Side-chain swaps in a nanobody against a NUMOD4 domain-containing protein

The target, a NUMOD4 domain-containing protein from Phocaeicola dorei: MAILSGSISKEIEIWKDIVGYEGLYQISNLGRVKSLKRYVPHFKGGLKVVPERIKTIFYQKDGRPRVELSKGNLNRKFLVYRLVAQAFIPNPNNYPCINHKDENPTNNSIENLEWCTHKYNMNYGTRTHRTAIAKYKPVGMYHPTLNVLMRVFDSIKETSSYFSVTESIVSKSLRSKSKTVKGYKLKFI

The starting nanobody: QVQLVESGGGLVQAGDSLRLSCAASGRTDSIIATAWFRQAPGKEREFVAAIIYPGGVTYYADSVRGRFTISKDNAKNTVNLRMNSLKSEDTAIYYCAAFDLDLVDEDKEYGPFHYWGQGTQVTVSS

Here is the predicted structure of the unmutated complex.
Amino acid sequence: MAILSGSISKEIEIWKDIVGYEGLYQISNLGRVKSLKRYVPHFKGGLKVVPERIKTIFYQKDGRPRVELSKGNLNRKFLVYRLVAQAFIPNPNNYPCINHKDENPTNNSIENLEWCTHKYNMNYGTRTHRTAIAKYKPVGMYHPTLNVLMRVFDSIKETSSYFSVTESIVSKSLRSKSKTVKGYKLKFI
Amino acid sequence: QVQLVESGGGLVQAGDSLRLSCAASGRTDSIIATAWFRQAPGKEREFVAAIIYPGGVTYYADSVRGRFTISKDNAKNTVNLRMNSLKSEDTAIYYCAAFDLDLVDEDKEYGPFHYWGQGTQVTVSS
């Protein structure tokens, strides 16, 4: 019997009811949410069929994917990866957080998600470094009169450690073109 | 194939409460919604409330919202209409109706309710 290796690159999408929204919404193992086909009163006294639809995923300022679900008069926003994990990933230890194994918050497949503690989630892989980099830019140290680039730091924090000064002092120098730190000019790169 | 029987009607005074029941019998496995309609003397039959079984979603006419509650009792296979704060304009024959998914025309986006009860009289005196 021949092995069909070409199908290995595609997963079969499996749908499960979202707890509390049975009959209304489902979540897939690939991180999609659908509103189920439903019937609503029609002005002629019967029911109108409203077809099922894939829900739009949106992002707020934190960059995390969300979906809005409606039941009765209530609209609630949910994190997509949390819905995926709750439906597909056992959580016998009742961990509070979800970690993305490849550190890509848009990859919400079950293979990429795991339940974890707050501490584990904050320290996973490059997460502490990536969180810092989202707030940091590389900093160049320049000769005060020749304007020659002498050294590059990965962040304000590294720069402040090198000069043994506070991050505030480095930040003020970067905002003010005329200020130096220990005699050197600093610029974001 | 499905029979619907309403009960609980009667004569009450304004401000009273009343509970109507719709009992379904026969081949009910494909019924996915039940609605109440009413017809007052000299008026067209009008929608009152509906419950859609998947998801438990309820709908109400504006004239009864906040006063009437529709619910399904799965153990008894009944759909109930609890009517509070009754008014004289609630006087009508109340009918339950059932929607059968097996009878839906797959080519249409709309379908009428398929089964109807005989109705139960509700009279609200002032």
């Amino acid at each position: 019997m021949a092995i069909l290796s070409g199908s290995i690159s595609k997963e079969i999408e499996i749908w499960k009811d979202i707890v509390g929204y049975e009959g209304l919404y489902q979540i897939s193992n690939l991180g999609r949410v659908k509103s189920l086909k439903r019937y609503v009163p029609h002005f002629k006294g019967g029911l109108k069929v409203v077809p099922e639809r894939i829900k739009t995923i949106f992002y707020q300022k934190d960059g995390r994917p969300r979906v809005e679900l409606s039941k009765g008069n209530l609209n609630r926003k949910f994190l997509v990866y949390r819905l995926v994990a709750q439906a597909f990933i056992p959580n016998p230890n009742n961990y509070p957080c979800i970690n993305h194994k490849d550190e890509n918050p848009t990859n919400n497949s079950i293979e990429n998600l795991e339940w974890c503690t707050h501490k584990y989630n904050m320290n996973y892989g490059t997460r502490t470094h990536r969180t810092a980099i989202a707030k940091y830019k590389p900093v160049g140290m320049y000769h005060p009169t020749l304007n020659v680039l002498m050294r590059v730091f990965d962040s304000i924090k590294e720069t402040s450690s090198y000069f043994s000064v506070t991050e505030s002092i480095v930040s003020k120098s970067l905002r003010s073109k005329s200020k130096t730190v220990k005699g050197y000019k600093l610029k974001f790169i | 194939q499905v029979q619907l029987v309403e009960s609980g009607g009667g004569l009450v005074q304004a401000g009273d409460s009343l509970r109507l029941s719709c009992a379904a019998s026969g081949r009910t496995d494909s019924i996915i919604a039940t609605a109440w309609f009413r017809q007052a003397p000299g008026k067209e039959r009008e929608f009152v409330a509906a419950i859609i079984y998947p998801g438990g979603v309820t709908y109400y006419a504006d004239s009864v919202r906040g006063r009437f509650t529709i619910s399904k009792d799965n153990a008894k296979n009944t759909v109930n209409l609890r009517m509070n704060s009754l008014k004289s304009e609630d006087t009508a024959i109340y009918y339950c109706a059932a929607f059968d998914l097996d009878l839906v025309d797959e080519d249409k986006e709309y379908g009428p309710f398929h089964y109807w009860g005989q109705g139960t009289q509700v009279t609200v005196s002032s």

The site centres on target residues 39 to 49, two strand segments joined by a loop at F43 and K44, with G23, L24, K37 and K71 to N73 also taking part. Numbering runs sequentially along each chain, not by an antibody scheme. All structures and outcomes here are computed, and none has been tested in the laboratory.

Every swap is in the nanobody. Each trial is compared with the reference, the best design so far. At first this is the starting nanobody, whose placement on the target is uncertain.

How would you characterise binding after Y59F/Y110T?

Prediction: Impaired. CDR2 position 59 loses a hydroxyl and CDR3 position 110 an aromatic ring. Neither design docks reliably, so contacts cannot say which loss matters.

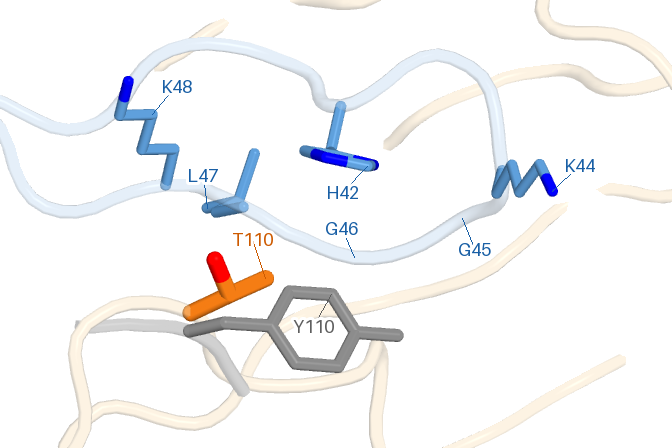
Y110T near target H42, K44 and G46, with the old side chain gray, the new one orange and target residues blue. In every panel, a dashed line is a polar contact in that particular model; the text follows the consensus of the predictions, so the two can differ.

Would Y59L bind more weakly than the reference, or more strongly?

Prediction: More weakly, most likely. The placement stays uncertain, but branched leucine may be a poor substitute for a flat ring here.

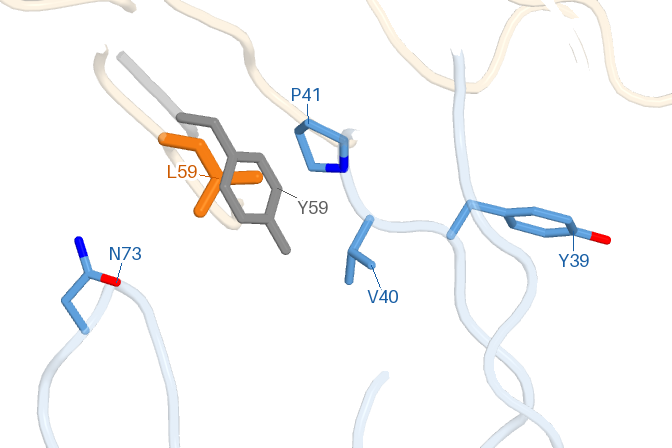
Y59L near target Y39, V40, P41 and N73.

Does binding rise after Y59L/F99G?

Prediction: No, it falls. CDR3 position 99 also loses its side chain, and no clear pose emerges. Y59L is unfavorable alone, so the effect of F99G is unknown.

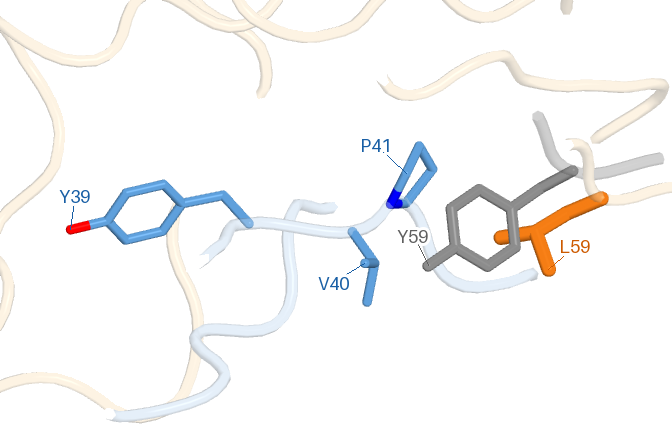
Y59L near target Y39, V40 and P41.

In your opinion, does Y59F push affinity up or down?

Prediction: Neither, it seems. Docking remains unresolved, but set beside Y59L, this suggests that the ring matters and the hydroxyl does not. It also points to Y110T as the likelier cost in the first trial.

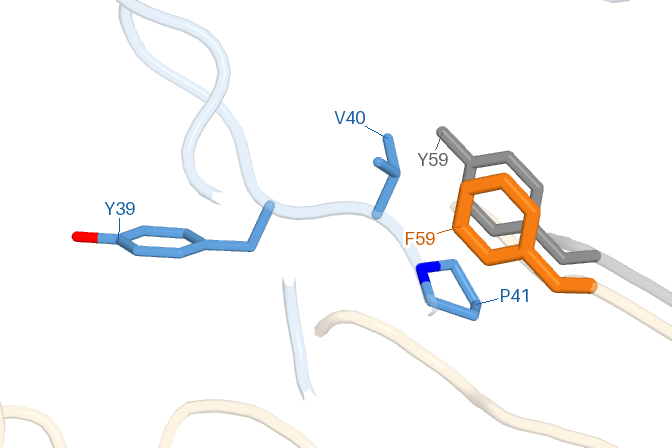
Y59F near target Y39, V40 and P41.

True or false: would E109I/P112N cost some binding?

Prediction: False; it stays about the same. CDR3 gives up a charge and a rigid proline without finding a definite placement. The starting design remains the reference.

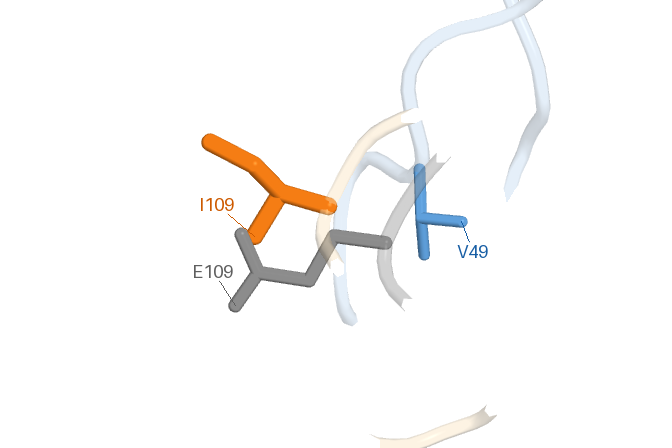
E109I near target V49.

Should I worry about F99H/F113Y?

Prediction: Yes, binding worsens. Both CDR3 rings become more polar, but there are no dependable contacts to explain the decline.

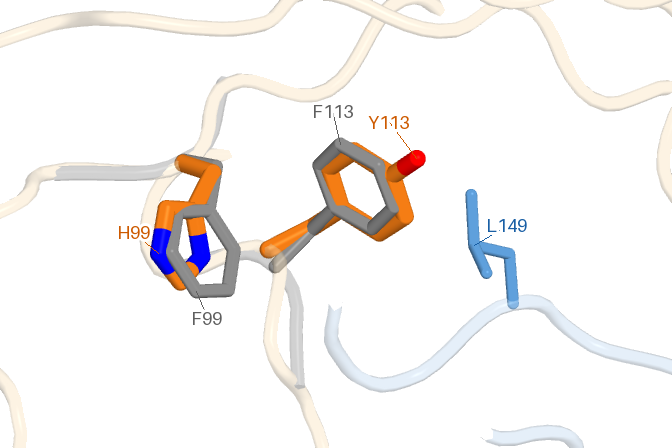
F99H/F113Y near target L149, with the old binder laid onto the new pose.

How would you characterise binding after P112E?

Prediction: Improved, and a credible pose appears. E112 only grazes target G46, too little to explain the gain. Removing proline may free the CDR3 backbone, although P112N brought no gain alongside E109I. This becomes the reference.

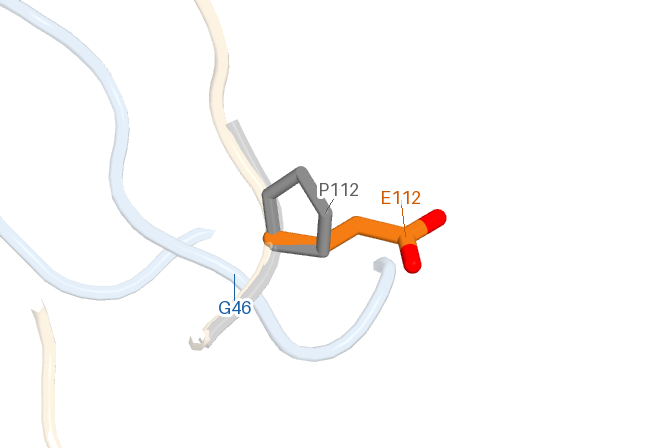
P112E near target G46.

Would I32V/Y110I bind more weakly or more strongly?

Prediction: More weakly, most likely. In the reference, I32 in CDR1 rests against target Y39, while Y110 lies along target H42, K44 and G46 and hydrogen-bonds to the G46 backbone. Valine has less reach, and isoleucine has neither ring nor hydroxyl. The pose becomes uncertain, and either swap could be responsible.

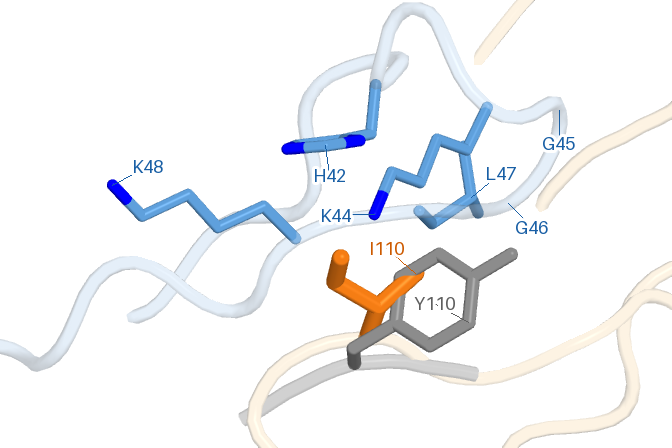
Y110I near target H42, K44 and G46.

Does binding rise after P54I/T58H?

Prediction: Yes, it rises. In CDR2, P54 only brushes target G23 and L24, whereas I54 settles against G23, where the lack of a side chain may allow a close approach. T58 has no lasting contact, and H58 just reaches target G72. The credit cannot be divided, and both swaps enter the reference.

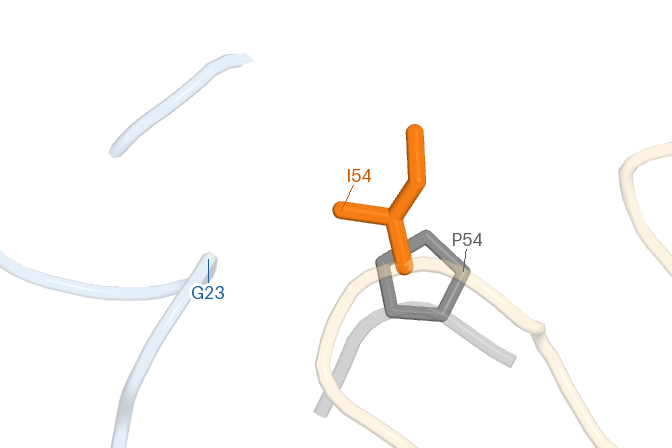
P54I near target G23.

Do you think H58M/F99N pushes affinity up or down?

Prediction: Down, sharply. H58 has only a glancing contact with target G72, but F99 sits against target Y39 and L47. Small, polar asparagine would cover that hydrophobic patch poorly, making it the likelier reason the pose dissolves, though the swaps are not separated.

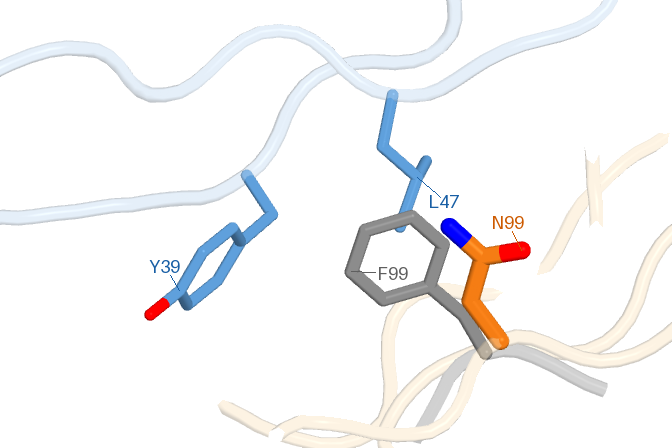
F99N near target Y39 and L47.

True or false: would F99M/K108W cost some binding?

Prediction: True, a great deal is lost, along with any reliable pose. Methionine is hydrophobic but cannot offer target Y39 and L47 a flat ring. Bulky tryptophan could also be disruptive in CDR3, where K108 only skims target V49.

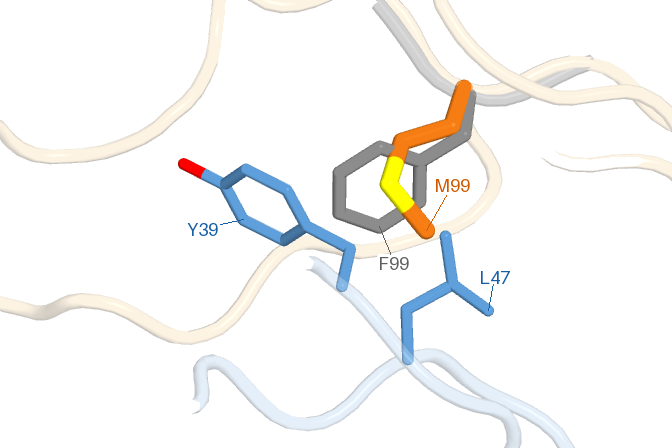
F99M near target Y39 and L47, with the variant laid onto the earlier design's pose.

Is I54P/D102R cause for concern?

Prediction: No, it seems to leave binding alone. The restored proline meets target G23 as isoleucine does, so isoleucine may not be essential. CDR3 position 102 has no lasting target contact with either charge. Nanobody I52 gains contact with target Y39, V40 and P41, while Y59 leaves V40. The reference stands.

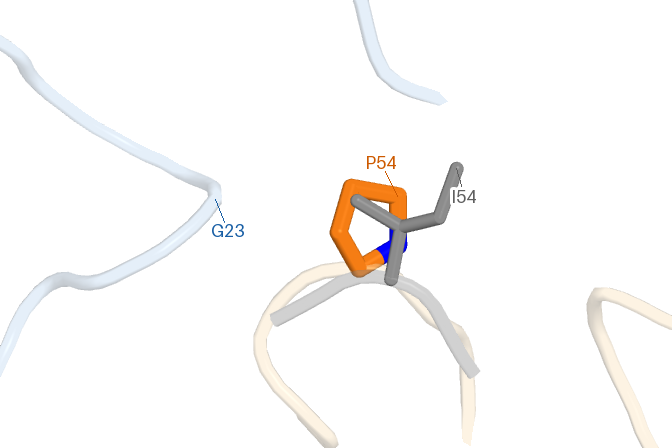
I54P near target G23.

How would you characterise binding after G56L/G111L?

Prediction: Improved. In CDR2, L56 grazes target K71 just as glycine does. In CDR3, L111 keeps the backbone-to-backbone hydrogen bond with target L47 and adds side-chain contact with Y39, L47 and K48. Nanobody E106 gains a hydrogen bond to Y39, while E109 and Y110 lose theirs to the V49 and G46 backbones, and F113 leaves G45. The added packing may help, as may replacing flexible glycines. Both swaps are carried forward.

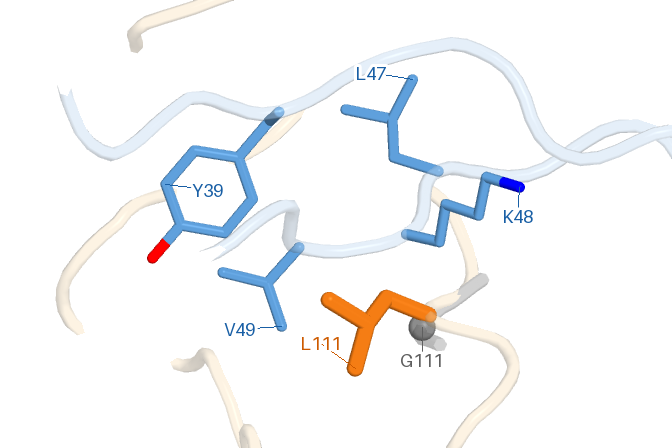
G111L near target Y39, L47, K48 and V49.

Would Y110H bind more weakly or more strongly?

Prediction: Probably neither. Both rings lie along target H42, K44 and G46, and the hydrogen bond simply moves from the K44 backbone to that of G46. Given the setbacks involving threonine and isoleucine, a polar ring seems to suit this position. The reference keeps Y110.

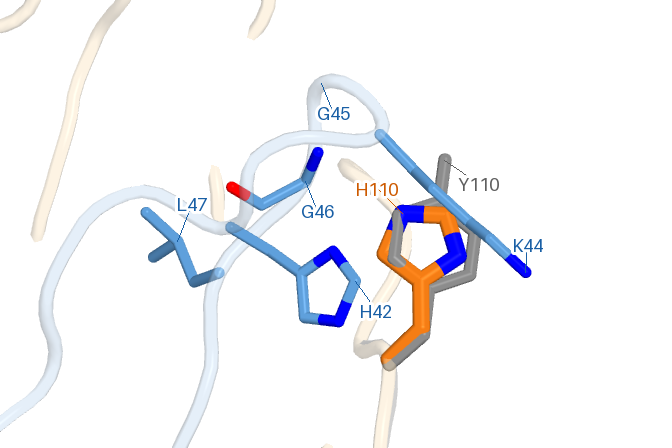
Y110H near target H42, K44 and G46.

Does binding rise after F99Y/L101F?

Prediction: No, it falls. Y99 keeps target L47 but loses Y39, and F101 only brushes Y39, which L101 fits closely. Nanobody F113 regains target G45, evidently without making up the difference. The larger CDR3 side chains may fit poorly around Y39.

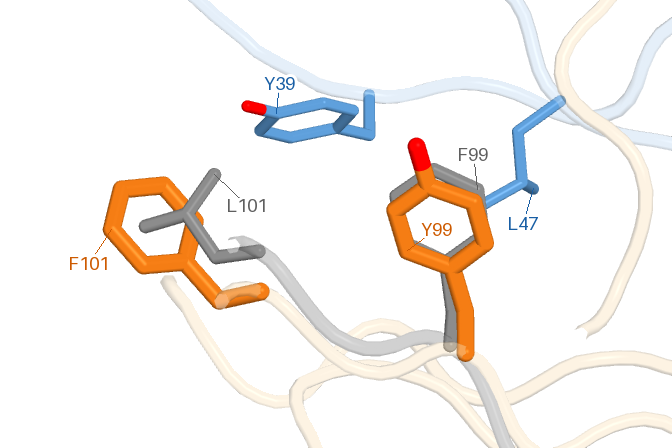
F99Y/L101F near target Y39 and L47.

In your view, does Y59W/L111T push affinity up or down?

Prediction: Up. W59 keeps tyrosine's contacts with target V40, P41 and G72, and its larger ring also reaches N73. T111 gives up leucine's packing but keeps the backbone bond to target L47, so that packing appears dispensable. Nanobody V104 now meets target Y39, and E109 lies against H42 and hydrogen-bonds to it. Either swap could drive the gain, and both are kept.

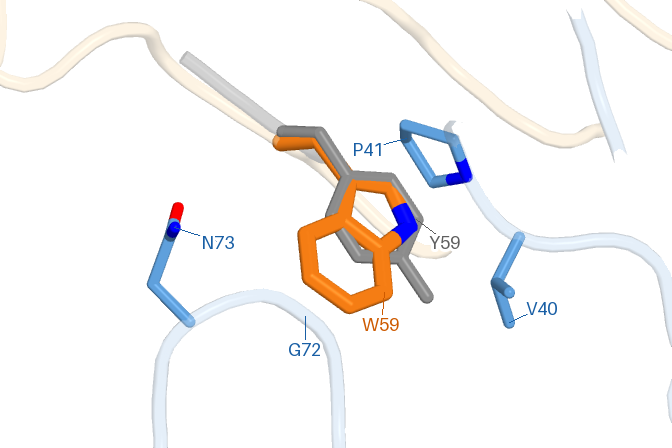
Y59W near target V40, P41, G72 and N73.

The best design is P54I/G56L/T58H/Y59W/G111T/P112E, with a confidently modelled interface and far better predicted binding than the start: QVQLVESGGGLVQAGDSLRLSCAASGRTDSIIATAWFRQAPGKEREFVAAIIYIGLVHWYADSVRGRFTISKDNAKNTVNLRMNSLKSEDTAIYYCAAFDLDLVDEDKEYTEFHYWGQGTQVTVSS

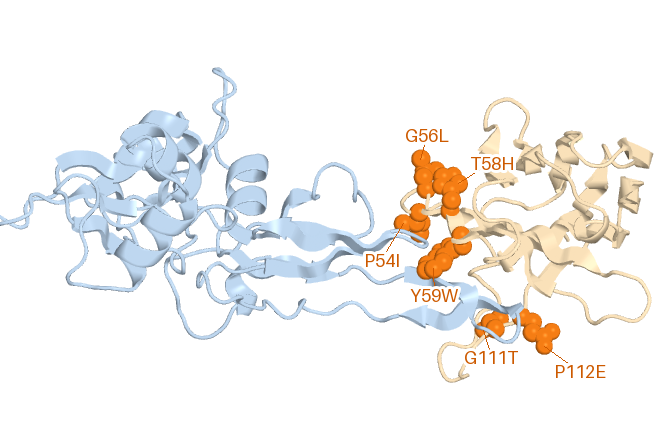
The final complex, with the target pale blue, the nanobody pale orange and side chains that differ from the start as orange spheres.

What does this target want? The predictions favor hydrophobic cover for target Y39 and L47, supplied by nanobody I32, I52, F99, L101, V104 and F113. They favor an aromatic ring at 59 over target V40, P41 and G72, with tryptophan reaching N73, and a polar ring at 110 along H42, K44 and G46. Polar contacts complete the interface: the backbone of 111 pairs with target L47, E109 bonds to H42, and E106 bonds to Y39 and forms a salt bridge with K37. At 112, glutamate is favored over proline, the only gain traced to a single swap.

The predictions argue against leucine at 59, non-aromatic residues at 110 and replacing F99. The last two cautions rest on paired swaps, but every such pair fares worse.